# Designing a minibinder for a bacterial (2Fe-2S) ferredoxin domain-containing protein

Target sequence: MDKIKSIEELRKLRETAQSFLKARQGEAKVKIYISMGTVGIAAGARDVLLAILDELQKRNFTDVQIIERGSMGLDIEEPVVAVERDGVKVYYGHVTPEMAREIVASHVINGQIVSDWVIAKE

Starting binder: SEEEKIIQALAVVGEYAASVFLGVDPSDPDFDVDLEPESEDELEFDLEGYRFEIERKDSGVFLAYVRDEDGDITIFPFKEDELLELLQ

Co-folded model of the target and the binder:
């Protein structure tokens, strides 16, 4: 079995994990929230999530966390995506997969809010 | 081997995700989650009420999924090349 089980291999793995964690210590630069409750899923939030993940991968952007959660209180606007960076949380409504890719490119990666689609800010 | 390094990378991602969600200092010598990935493609485990899943994507990214007790899922992407370089 090529599984990592020896004491020495576990210590090396832990040392590697510690180095990785030190390099990535702290919260991600950007958080992306997606309402994945019953209303959001029925409105197409799953396809929106897939578009977000695909666009992040294509642009090689990993300083991000994506949070699938229940309703954010904006059910009539779903699919709802929120982007939190630079101390501001911006909510986008009626998000399609194509809009999600633009939000990733413009706001998530480059910090430029897509004003036309904003439905709320905190 | 490259396969062994990929399996090690899955374990590193799993340990990172666990340390973040358990609030544990990763340098603590007592922190050891003893992860044993059985494939190059995925690792799954439960720890302290959280469900962890790490998935290797064809695009050169690992995705770590952590489901909490409320059912919310946090997704952490990692660049495969960065992890493999650390394991050399």
């Amino acid at each position: 079995m090529d599984k990592i089980k020896s004491i020495e291999e576990l210590r090396k793995l832990r040392e590697t994990a510690q180095s990785f964690l030190k390099a990535r210590q702290g919260e991600a630069k950007v958080k992306i929230y997606i309402s994945m409750g019953t209303v959001g899923i029925a409105a197409g939030a799953r396809d929106v999530l897939l578009a977000i993940l695909d666009e992040l991968q294509k642009r090689n952007f990993t300083d991000v966390q994506i949070i699938e959660r229940g309703s954010m209180g904006l059910d009539i606007e779903e699919p709802v995506v929120a982007v939190e960076r630079d101390g501001v949380k911006v909510y986008y409504g009626h998000v399609t997969p194509e809009m999600a890719r633009e939000i990733v490119a413009s706001h998530v990666i480059n910090g430029q809010i897509v004003s036309d689609w904003v439905i709320a800010k905190e | 081997s490259e396969e062994e390094k990929i399996i090690q990378a899955l374990a590193v991602v799993g340990e990172y995700a666990a340390s973040v969600f358990l609030g544990v200092d990763p340098s603590d010598p007592d922190f050891d989650v003893d992860l044993e990935p059985e494939s190059e493609d995925e690792l799954e485990f439960d720890l302290e009420g959280y469900r962890f899943e790490i998935e290797r994507k064809d695009s050169g990214v690992f995705l770590a999924y952590v489901r909490d007790e409320d059912g919310d899922i946090t997704i952490f992407p990692f660049k495969e090349d960065e992890l493999l370089e650390l394991l050399q």

All structures and binding effects here are model predictions, and experiments might show something different.

## Candidate 1

What happens when D72A/K79Q is made in strand 4 of the starting binder, the first parent sequence?

Prediction: The pair is computed to be unfavorable. A72 only grazes target R69, which D72 rested against. Q79 adds a hydrogen bond to target N60, but the binder shifts and its I75 loses target L53, a hydrophobic contact that may matter more.

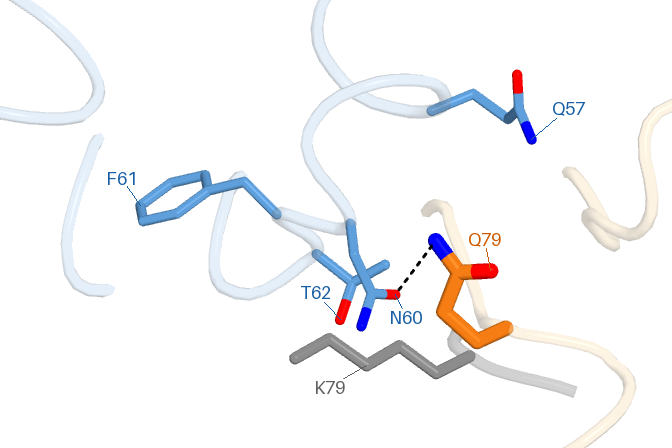
K79Q near target N60 and T62, with the old side chain gray, the new one orange and target residues blue. In every panel, a dashed line is a polar contact in that particular model; the discussion ignores those that don't recur across predictions.

## Candidate 2

How does S59Q/I73D, in a loop and strand 4, fare?

Prediction: It is computed to be strongly unfavorable, leaving no reliable binding pose. Binder S59 hardly reaches target Q57, but I73 lies against target E68, their backbones hydrogen bonded. An aspartate there could repel E68 and weaken this strand pairing.

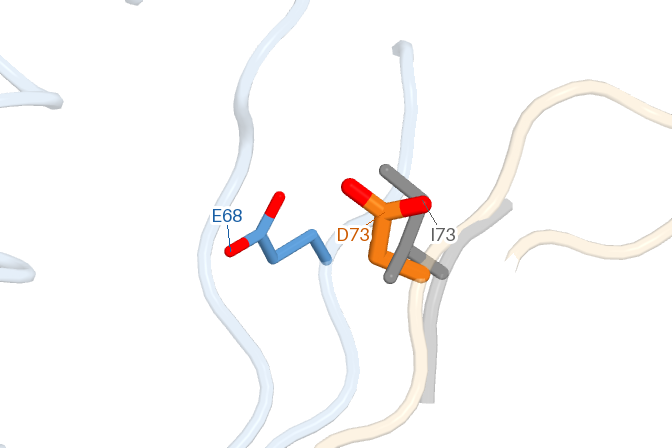
I73D beside target E68.

## Candidate 3

What about two tryptophans, E38W/I75W?

Prediction: The result is computed to be highly unfavorable, and the binder cannot be placed with confidence. Its loop residue E38 has no stable target contact, whereas I75 nestles against target L53 and I66. Tryptophan is probably too bulky for that hydrophobic site.

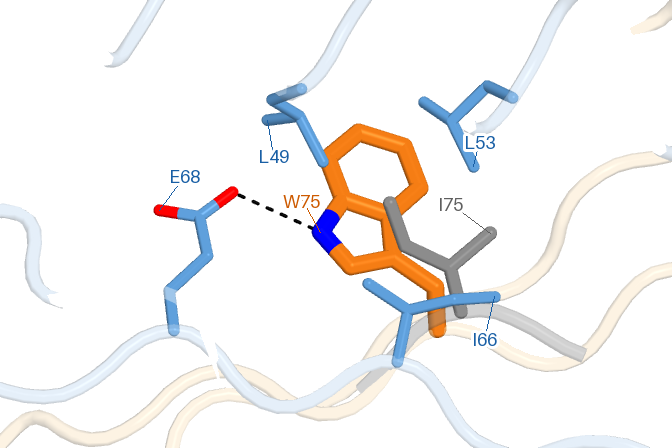
I75W among target L49, L53, I66 and E68.

## Candidate 4

Does replacing two loop prolines, P26A/P37E, matter?

Prediction: The change is computed to be roughly neutral and is not kept. Binder P26 skims target Q18, while A26 makes a backbone hydrogen bond to target R14, with no evident benefit. Position 37 stays clear of the interface.

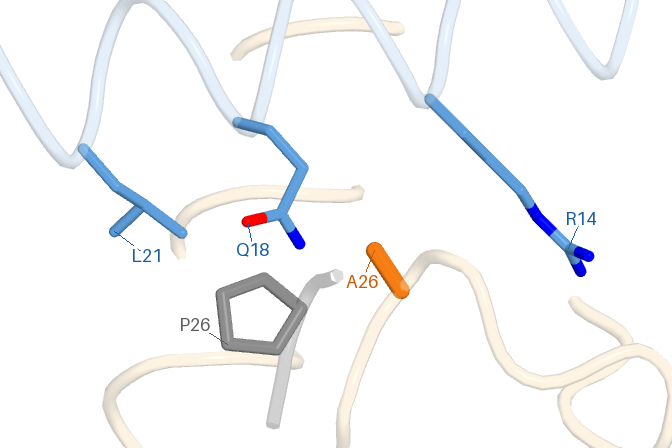
P26A near target R14, Q18 and L21.

## Candidate 5

What does P26S/V61I, in a loop and strand 3, do?

Prediction: This pair is computed to be favorable and becomes the parent sequence. Binder S26, like the proline, only brushes the target. The longer I61 settles against target Q57, which valine scarcely reached. That closer fit may explain the gain, although neither mutation is tried alone.

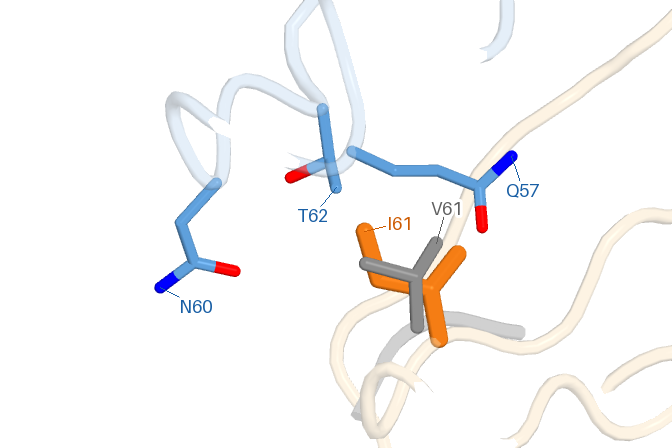
V61I near target Q57, N60 and T62.

## Candidate 6

How does E15K/L35F, in helix 1 and a loop, compare with the parent sequence?

Prediction: It is computed to be unfavorable. Binder E15 forms a salt bridge with target R14, and lysine replaces that attraction with a likely repulsion. F35 also loses the leucine's faint contact with R14.

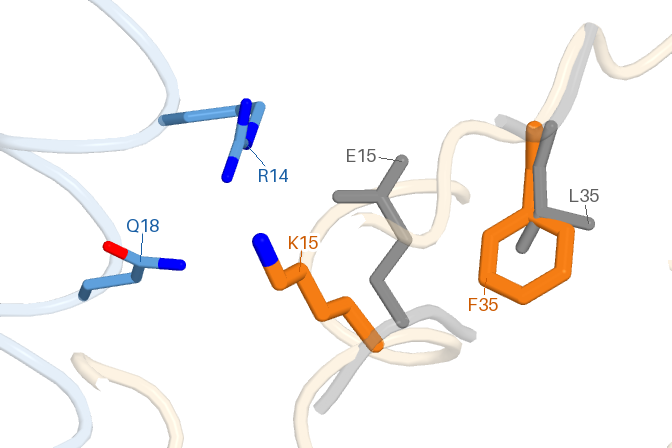
E15K/L35F near target R14 and Q18.

## Candidate 7

Can strand 4 take I73N/P77D?

Prediction: The effect is computed to be severely unfavorable, with no dependable pose. Asparagine suits a strand less well than isoleucine, which may loosen the pairing with target E68. Aspartate puts a charge where binder P77 meets target T62 and V64. Either could be responsible.

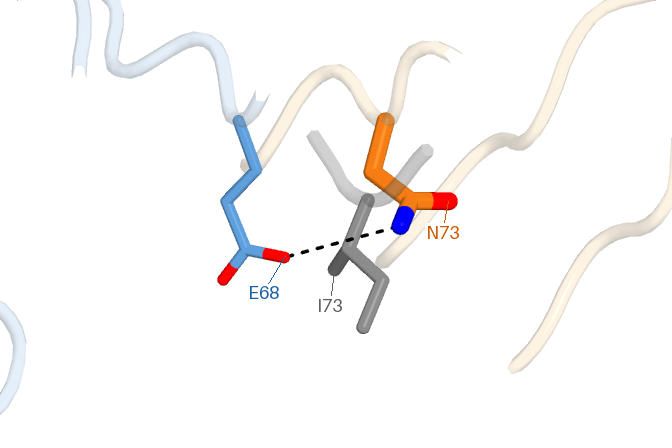
I73N beside target E68.

## Candidate 8

What follows from S1H/L86N, near the binder's two ends?

Prediction: These mutations are computed to be unfavorable. H1 loses a marginal contact with target D2. In helix 2, N86 still meets target A17 and F20, but a polar amide probably suits that hydrophobic surface less well than leucine.

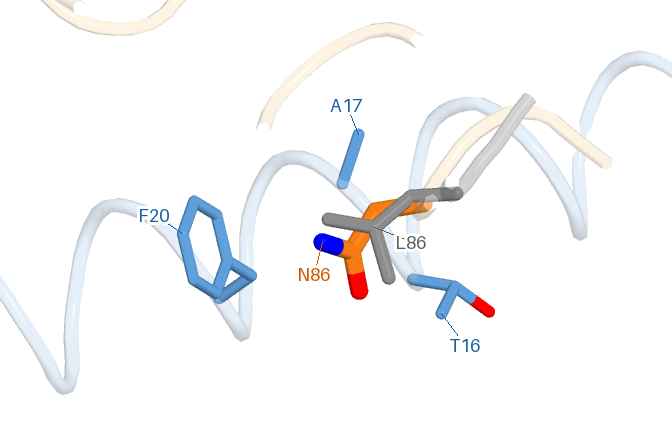
L86N near target T16, A17 and F20.

## Candidate 9

What is the effect of E15L/L83F, one mutation in each helix?

Prediction: The combination is computed to be unfavorable. Binder L15 trades the salt bridge for packing against target L13, R14 and A17, while position 83 moves from target L21 to F20. The pose shifts, and these exchanges do not clearly explain the setback.

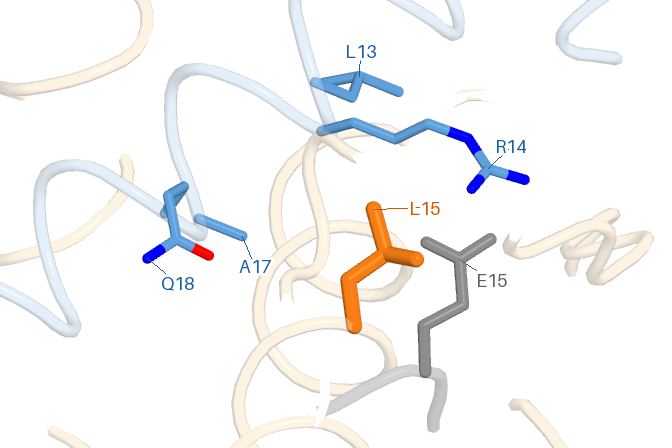
E15L near target L13, R14, A17 and Q18.

## Candidate 10

How does strand 4 respond to F76Y/K79G?

Prediction: The pair is computed to make little difference and is not kept. Binder Y76 retains the contact with target Q65. G79 gives up most packing against target N60 and T62 but removes a positive charge near target R24. The effects may cancel, though the pose also moves.

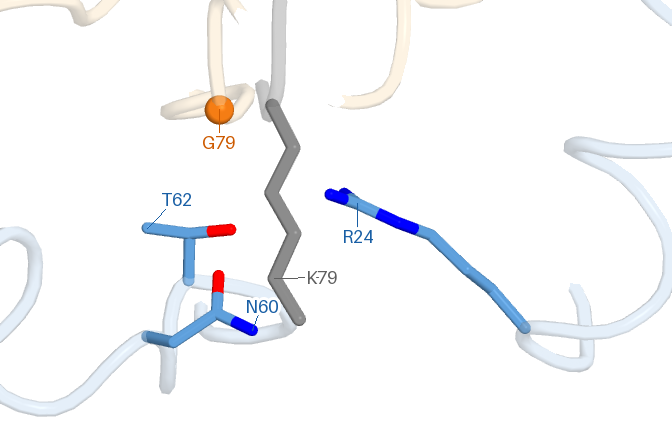
K79G near target R24, N60 and T62.

## Candidate 11

What does Q8G/Y16H do in helix 1?

Prediction: It is computed to be unfavorable. Binder Y16 spans target L21, K22 and Q25, whereas the smaller histidine reaches only L21. G8 loses light contacts with target L10 and L13, and glycine may also destabilize the helix.

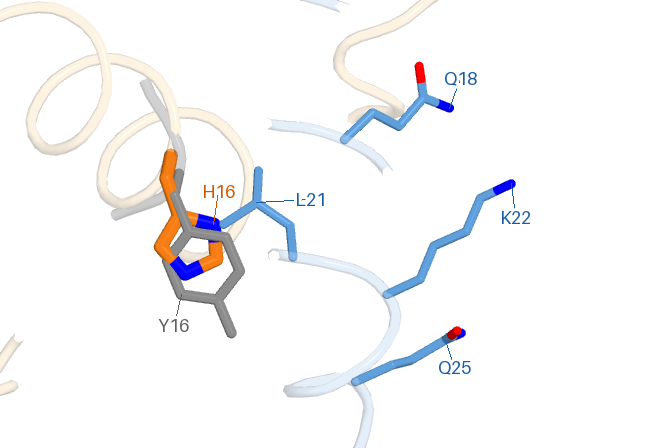
Y16H near target L21, K22 and Q25.

## Candidate 12

And E48D/K57E, in a loop and strand 2?

Prediction: This candidate is computed to be very unfavorable, with no convincing pose. Binder E48 makes no lasting target contact, while K57 leans against the uncharged target Q57. The contacts do not explain so large an effect, though extra negative charge might disturb this already acidic binder.

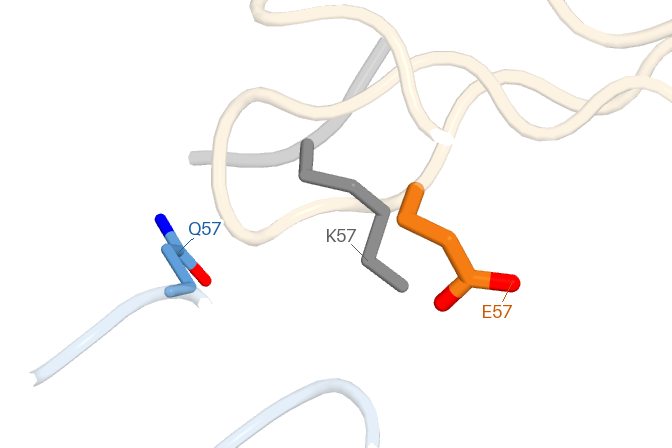
Binder K57E beside target Q57.

## Candidate 13

How do two asparagines in helix 1, Q8N/E15N, fare?

Prediction: They are computed to be unfavorable. Binder N8 gains a hydrogen bond to target R14, but N15 loses the salt bridge and only skims target Q18. Asparagine's low helix propensity may add to the cost.

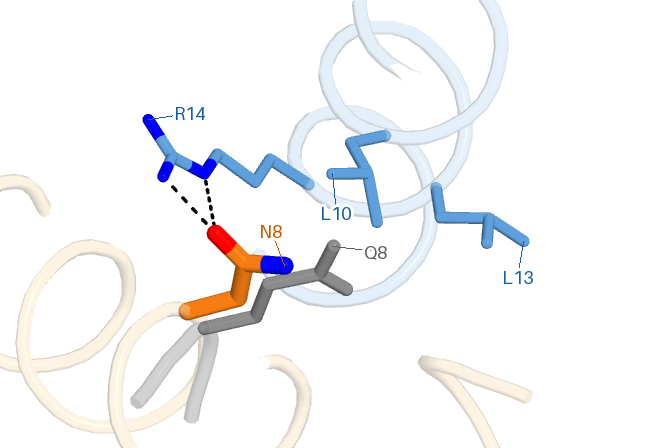
Q8N near target L10, L13 and R14.

## Candidate 14

What happens with E15I/P77L, in helix 1 and strand 4?

Prediction: The pair is computed to be favorable and becomes the parent sequence. Binder I15 exchanges the salt bridge for packing against target L13, R14 and A17. L77 keeps target T62, swaps V64 for L56 and makes a backbone hydrogen bond to R24. The pose shifts, bringing binder Y16 onto target F20. Since L15 made the same contacts as I15 in candidate 9, P77L may be the difference, but no candidate isolates it.

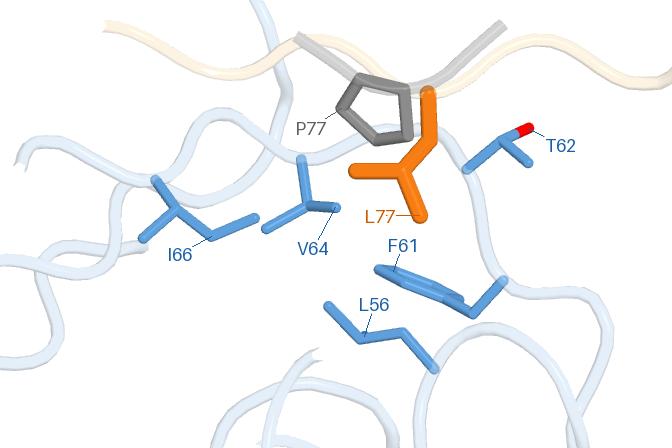
P77L among target L56, F61, T62, V64 and I66.

## Candidate 15

Does the binder tolerate V12R/F31P, in helix 1 and a loop?

Prediction: The change is computed to be unfavorable. Binder V12 fits against target L13, T16 and A17, but the long, charged arginine keeps only L13. The pose shifts and binder I15 loses target L13 and R14, suggesting that this site needs a compact side chain. Position 31 remains outside the interface.

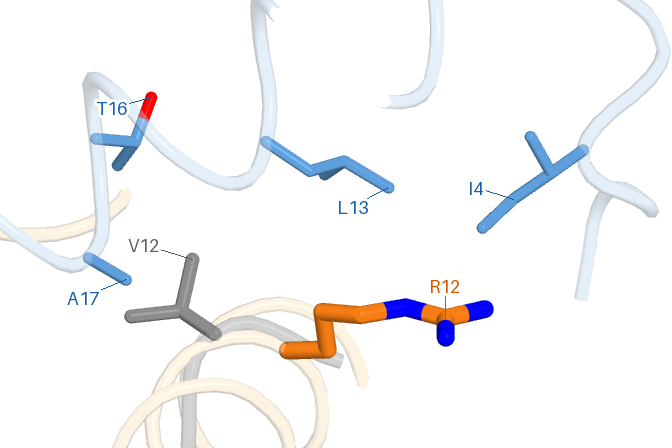
V12R near target L13, T16 and A17.

## Candidate 16

What about K57Q/I73V, in strands 2 and 4?

Prediction: The outcome is computed to be about neutral, so the parent sequence stays. The binder's new glutamine sits closer against target Q57 than lysine did. V73 preserves both packing and backbone pairing with target E68, probably because valine, like isoleucine, is β-branched and suits strands.

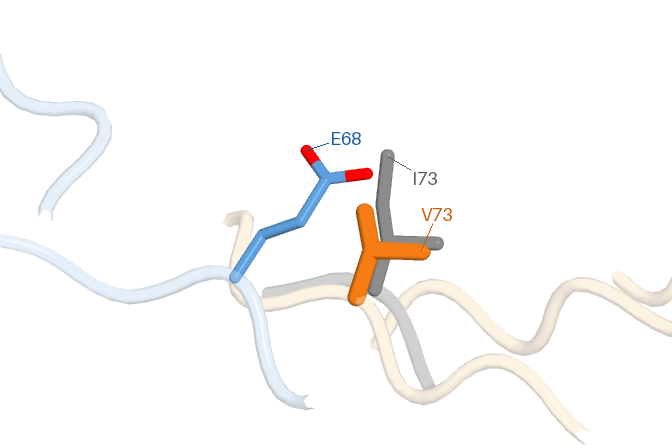
I73V beside target E68.

## Candidate 17

How does K57F/I75V, in the same two strands, compare?

Prediction: It is computed to be strongly unfavorable. Binder V75 keeps its backbone pairing with target I66 but no longer reaches L53. F57 makes no consistent target contact, and binder S59 loses its hydrogen bond to target Q57. The shorter valine may underfill its site, though F57 could share the blame.

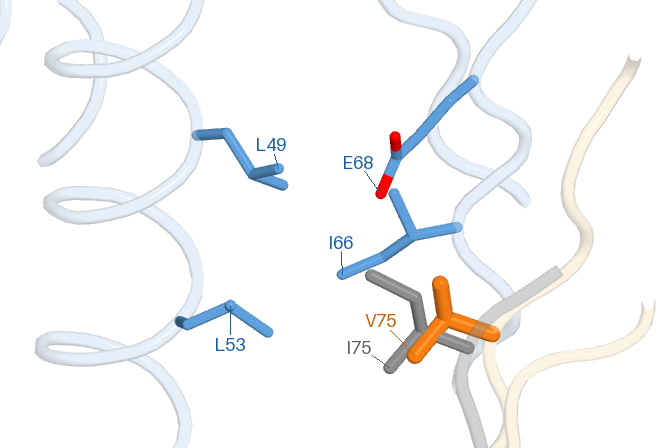
I75V among target L49, L53, I66 and E68.

## What does this target want from a binder?

The best design is candidate 14, carrying E15I/P26S/V61I/P77L. It is computed to be far more favorable than the starting binder, with a confidently predicted interface.

Final binder: SEEEKIIQALAVVGIYAASVFLGVDSSDPDFDVDLEPESEDELEFDLEGYRFEIERKDSGIFLAYVRDEDGDITIFLFKEDELLELLQ

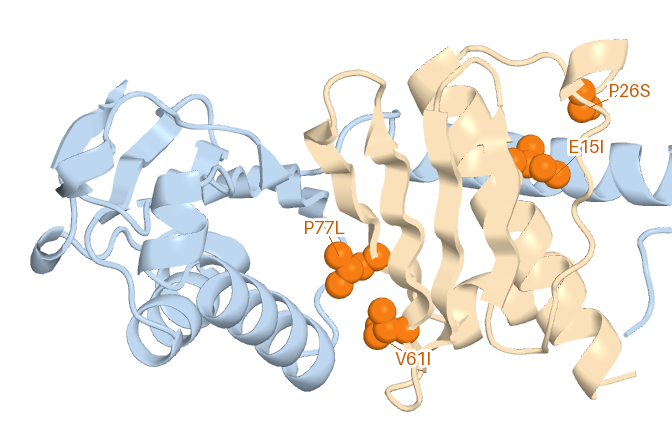
The final complex, with the target pale blue, the binder pale orange and side chains that differ from the start as orange spheres.

The predictions favor a binder strand that pairs with the target's backbone at I66 and E68. Binder position 73 suits isoleucine or valine, while 75 appears to need isoleucine to reach target L53 without crowding. Nearby, the best design sets L77 against target L56 and I61 against target Q57.

They also favor hydrophobic cover for the target helix bearing L13, A17, F20 and L21. The binder supplies a compact V12, I15, a large aromatic Y16, and leucines at 83 and 86. The salt bridge to target R14 appears dispensable, but only in a design that also carries L77.

Because mutations come in pairs, individual effects remain inferences. With that caveat, the predictions argue against aspartate or asparagine at binder position 73, tryptophan or valine at 75, glutamate or phenylalanine at 57, lysine or asparagine at 15, and polar replacements at 12, 16, 77 or 86.